# Fitting a helical minibinder to an MXAN-0049 immunity protein domain

The site posed a mixed chemical problem: exposed aromatic and aliphatic side chains lay among acidic and basic ones, so a binder had to cover nonpolar surface while accommodating nearby charges. The target was an immunity MXAN-0049 protein domain-containing protein from Thermoactinomycetaceae, and the binder was a helical chain of 69 residues.

Target sequence: MKVWQLKSSLNGFETLGYRDFDRDSKLNDLLIQITPIADKWDFVEICTIDEGKESDCPHFWDCPIPVFSEKAVRVLSSFLKGRAEALPLHHSQKSFYGMHVINVIDAIDYDRAVIEQLETGLRVGFEKYAFIQEKIAGEHIFRIYLDDRVQWKVFVSDEFKKAVESNGLAGFNFIEVWDSENVAR

Starting binder: MDEKIEELLEKVSKLIEERYGIDISPELEKLRERLKKVSEENRPRMVKYAVYSYFDEDIGEALEEVENR

Every structure and outcome here reflects a computational prediction of the interface, not an experiment. Each mutant was compared with the parent sequence, meaning the best design up to that point. Substitutions always refer to the binder.

## 1. R34Y

R34Y, in helix 2, was predicted to destabilize the complex. Arginine had rested against target I49 and formed a salt bridge with D62. Tyrosine kept I49, reached W61 and hydrogen-bonded to D62 and the Y18 backbone, but these additions apparently could not replace the charge pair.

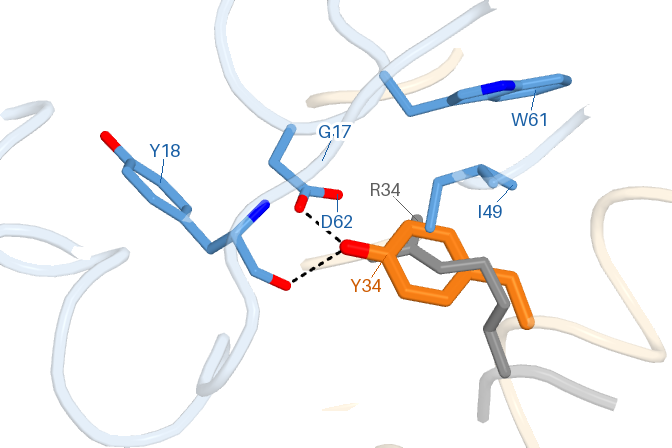
R34Y with target Y18, I49, W61 and D62, showing the old side chain in gray, the new one in orange and target residues in blue. Only one of the repeated predictions is pictured each time, with dashes for its possible hydrogen bonds; the text goes by what most predictions agree on, which may be fewer bonds.

## 2. K37Y

K37Y left the modelled interface essentially unchanged. This helix 2 lysine had no persistent target partner, and tyrosine only grazed target D22. The parent was kept.

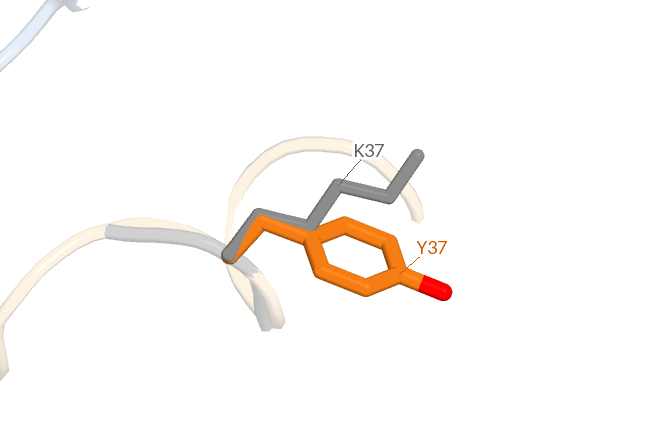
K37Y, with no target residue near enough to draw.

## 3. E61Y

Predicted stability held level with E61Y, which was not adopted. The helix 4 position lost its salt bridge to target R149 but still lay against V124, suggesting that this charge pair was dispensable.

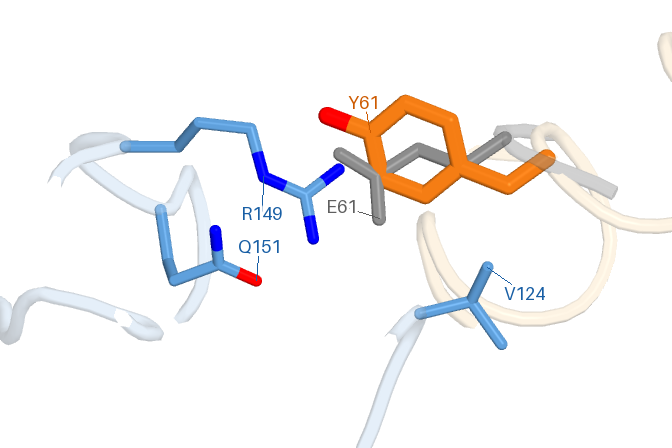
E61Y beside target V124, R149 and Q151.

## 4. E27R/S39A/M46Y/R69K

With E27R/S39A/M46Y/R69K, the modelled interface deteriorated. Alanine removed the side-chain hydrogen bond from loop position 39 to target D22. Binder Y46 still touched target F21, but binder N42 and R45 no longer did. Positions 27 and 69 had little contact, so disruption around F21 and D22 seemed the likelier cause.

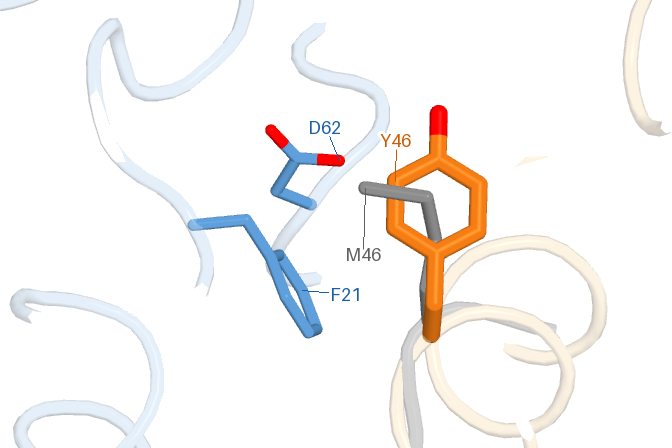
M46Y near target F21 and D62.

## 5. K30L/Y49N/Y54D/E57K

K30L/Y49N/Y54D/E57K was predicted to destabilize the complex severely, leaving no reliable binding geometry. In the parent, K30 and E57 had paired with target D50 and K153, while the helix 3 tyrosines covered P64, W152, L10 and W61. Any of these losses could have mattered.

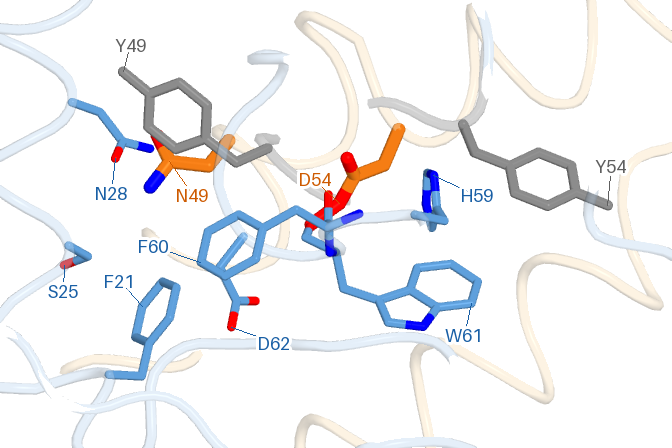
Y49N and Y54D with target N28, H59, W61 and D62.

## 6. R19Y/V38N/Y54S/E57Q

The modelled interface deteriorated sharply with R19Y/V38N/Y54S/E57Q. Positions 19 and 57 lost their salt bridges to target E116 and K153, and N38 only brushed target F21. Binder S54 hydrogen-bonded to target H59 but gave up L10 and W61. Both charge pairing and nonpolar coverage had thinned.

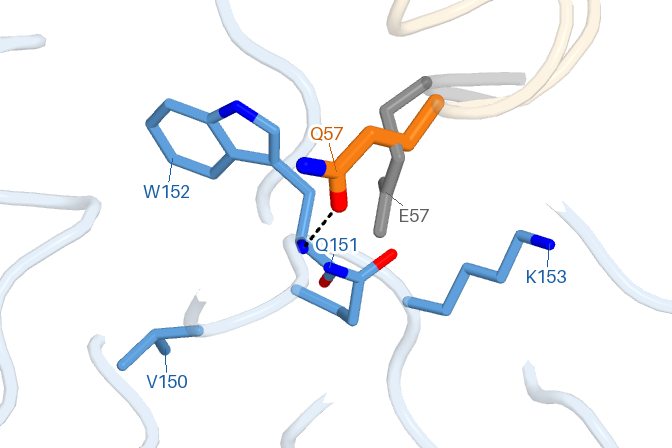
E57Q beside target Q151, W152 and K153.

## 7. Y49R/Y54K/D58G/E61D

A large predicted destabilization followed Y49R/Y54K/D58G/E61D. Binder R49 retained only target D62 from the tyrosine's broad footprint, while K54 lay against target H59 and W61. Positions 58 and 61 lost salt bridges to target K153 and R149, and glycine may also have weakened helix 4.

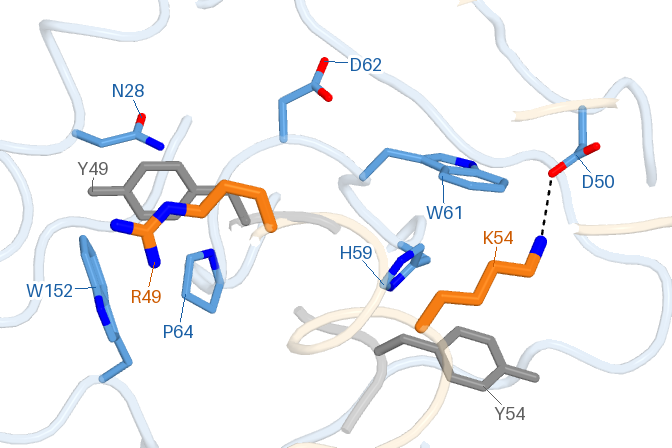
Y49R and Y54K with target H59, W61, D62, P64 and W152.

## 8. Y54R

Y54R was predicted to stabilize the complex and became the parent sequence. At the end of helix 3, arginine kept the backbone hydrogen bond to target K7 and the contact with L10, but released W61. Elsewhere, binder K30 gained target I49, while binder D58 approached the like-charged target E116. These contacts did not clearly explain the gain.

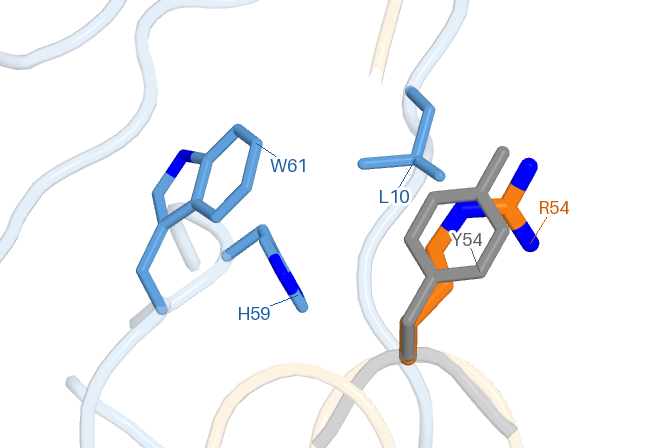
Y54R near target L10, H59 and W61.

## 9. N42D/R45F/A50P/E61D

N42D/R45F/A50P/E61D made the modelled interface deteriorate so far that the binder could not be placed reliably. N42 had hydrogen-bonded to target D22, which an aspartate could repel, and R45 had flanked target F21. Proline probably strained helix 3 where A50 had made a backbone hydrogen bond with target W61.

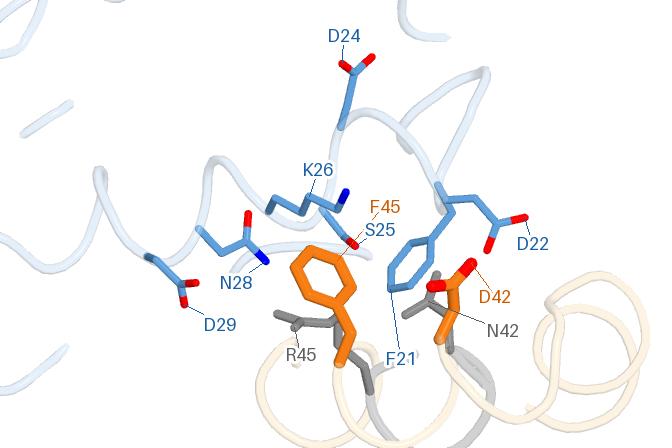
R45F and N42D overlaid on the parent's pose, with target F21, D22 and S25.

## 10. M46W/Y49Q/Y52I/E65H

M46W/Y49Q/Y52I/E65H was predicted to destabilize the complex. W46, I52 and H65 preserved their predecessors' contacts, but Q49 held only target N28, abandoning D62, P64 and W152. Binder R45 gained a salt bridge to target D29 as binder D56 lost one to K7. The shrunken footprint at position 49 was a plausible cause.

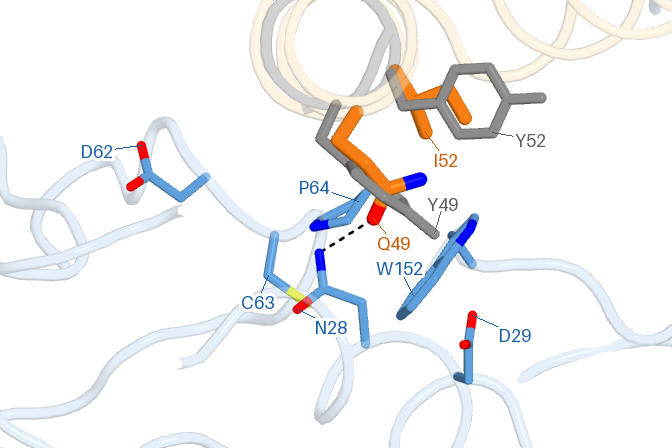
Y49Q and Y52I with target N28, D62, P64 and W152.

## 11. Y52H/R54L/A62S/E65K

The modelled interface neither improved nor deteriorated appreciably with Y52H/R54L/A62S/E65K, so the parent stayed. Binder H52 still covered target P64 and W152, and L54 shifted to target H59 and W61. Positions 62 and 65 let go of target L118 and T120, suggesting that this end of helix 4 contributed little.

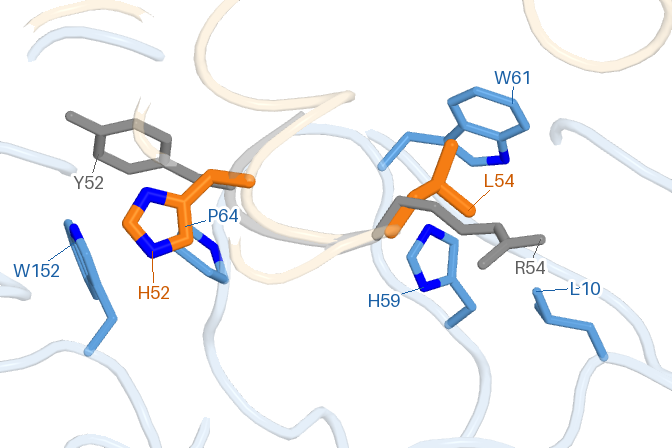
R54L and Y52H with target H59, W61, P64 and W152.

## 12. R34K/S39R/M46N/D58E

R34K/S39R/M46N/D58E was predicted to destabilize the complex heavily, and no dependable arrangement emerged. Lysine and glutamate conserved charge at positions 34 and 58. The other substitutions were harsher, replacing the small serine bonded to target D22 and putting a polar amide against target F21, although neither was isolated.

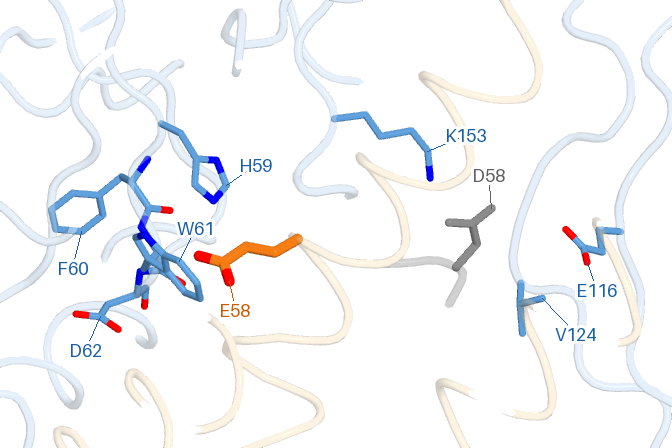
D58E overlaid on the parent's pose, with target E116, V124 and K153.

## 13. R34Y/R45E/Y49D/S53A

Under R34Y/R45E/Y49D/S53A, the modelled interface deteriorated drastically and the binder's placement became uncertain. R34Y had already been unfavorable alone. The new carboxylates probably sat poorly near target D29 and D62, and A53 lacked the hydroxyl that had bonded to the backbone of target F60 and C63.

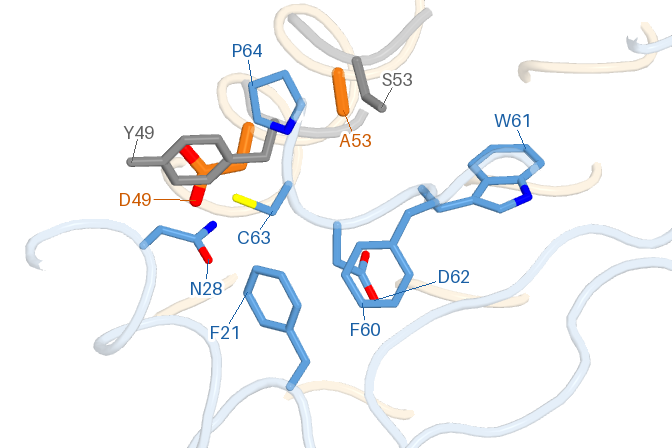
Y49D and S53A overlaid on the parent's pose, with target F60, D62, C63 and P64.

## 14. V38I/Y52I/D58S/E61L

The modelled interface improved with V38I/Y52I/D58S/E61L, and all four substitutions were carried forward. Binder I38 stayed against target F21, while I52 kept target P64 but released W152. S58 and L61 both touched target V124, and binder D56 switched its salt bridge from target K7 to K153. Removing the acid near target E116 and placing leucine against valine may have outweighed the lost R149 pairing, but no substitution could be credited individually.

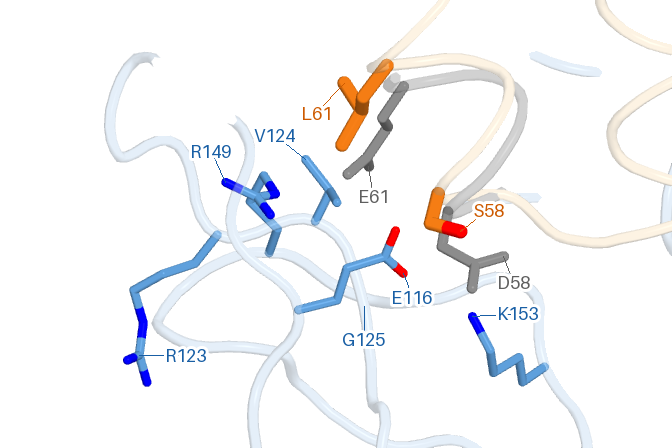
D58S and E61L with target E116, V124, R149 and K153.

## 15. S58L

S58L was predicted to destabilize the complex. Serine had touched target V124, whereas leucine met target L10, and binder F55 and E57 lost hydrogen bonds to target K7 and W152. The larger side chain seemed to have shifted the binder's seating.

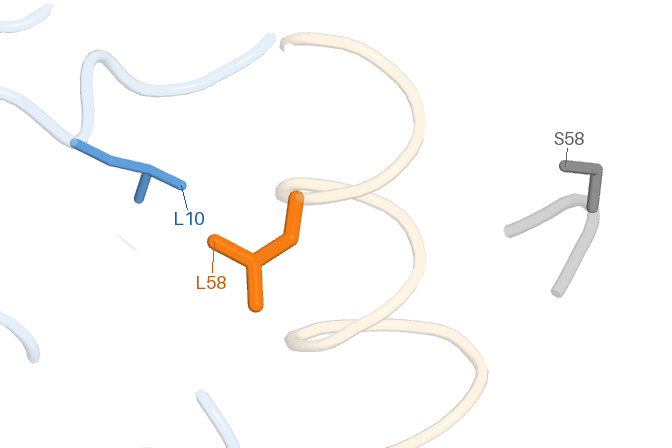
S58L near target L10, with the old binder overlaid on the new pose.

## 16. I38Y/M46D/E57I/L61E

For I38Y/M46D/E57I/L61E, the predicted destabilization was severe, with no trustworthy docking. I38 and M46 had covered target F21, a poor neighbor for aspartate, and L61 had rested on target V124. Isoleucine could not reproduce the salt bridge from E57 to target K153 or its side-chain hydrogen bonding.

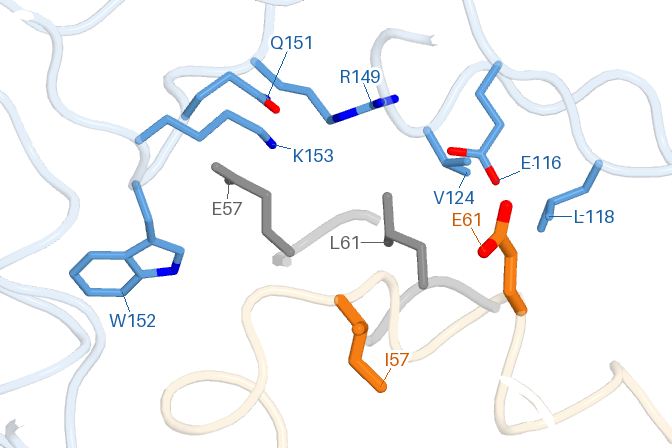
E57I and L61E overlaid on the parent's pose, with target V124, W152 and K153.

## 17. Y49N

Y49N alone made the modelled interface deteriorate greatly, leaving the binding mode unresolved. Tyrosine had spanned target N28, D62 and P64, a distance asparagine was probably too short to cover. This suggested that the ring was an anchor, consistent with the decline of every earlier mutant that replaced it.

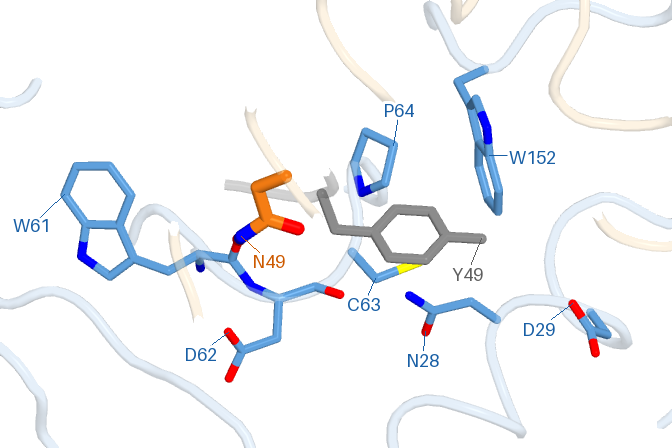
Y49N with target N28, D62, P64 and W152.

## 18. R54F/D56E/L61R/A62L

R54F/D56E/L61R/A62L was predicted to destabilize the complex strongly, and the binder found no convincing position. R54 had lain against target L10 and H59, D56 had paired with target K153, and A62 had skimmed target L118. Arginine at position 61 may have been repelled by target R149, but the cause could not be separated from the other changes.

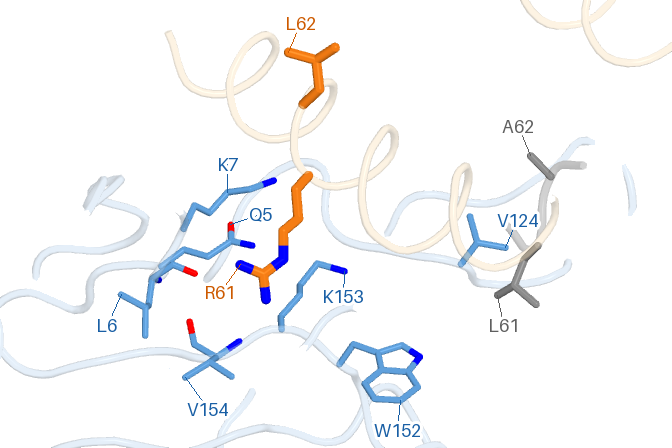
L61R and A62L overlaid on the parent's pose, with target K7, V124, W152 and K153.

## What the predictions favor

The best design was mutant 14, carrying V38I/Y52I/Y54R/D58S/E61L. Its modelled interface was confidently placed and improved on the start.

Final binder: MDEKIEELLEKVSKLIEERYGIDISPELEKLRERLKKISEENRPRMVKYAVISRFDESIGLALEEVENR

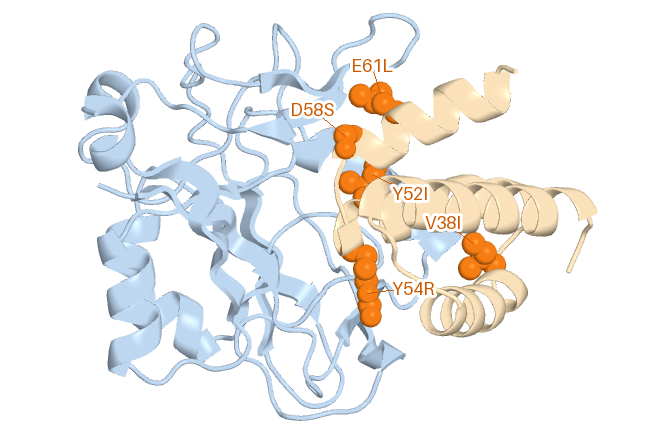
The final complex, with the target in pale blue, the binder in pale orange and side chains that differ from the start as orange spheres.

Single substitutions gave the clearest guidance. The predictions favored tyrosine at binder position 49 across target N28, D62 and P64, and arginine at 34 paired with target D62. They also preferred arginine to tyrosine at 54, and serine to leucine at 58. Position 61 did not need an acid, and the best design placed leucine there against target V124.

Combined substitutions supported the rest less directly. The favored pattern put nonpolar residues at binder positions 38 and 46 against target F21, S39 and N42 beside target D22, and S53 against the target F60 backbone. Binder R19, K30 and E57 complemented target E116, D50 and K153, while positions 37, 52, 62 and 65 appeared more tolerant.

The predictions argued against replacing Y49 or adding bulk at 58 and, more tentatively, against proline in helix 3, short polar residues at 46, and new acids facing target D22 or D62.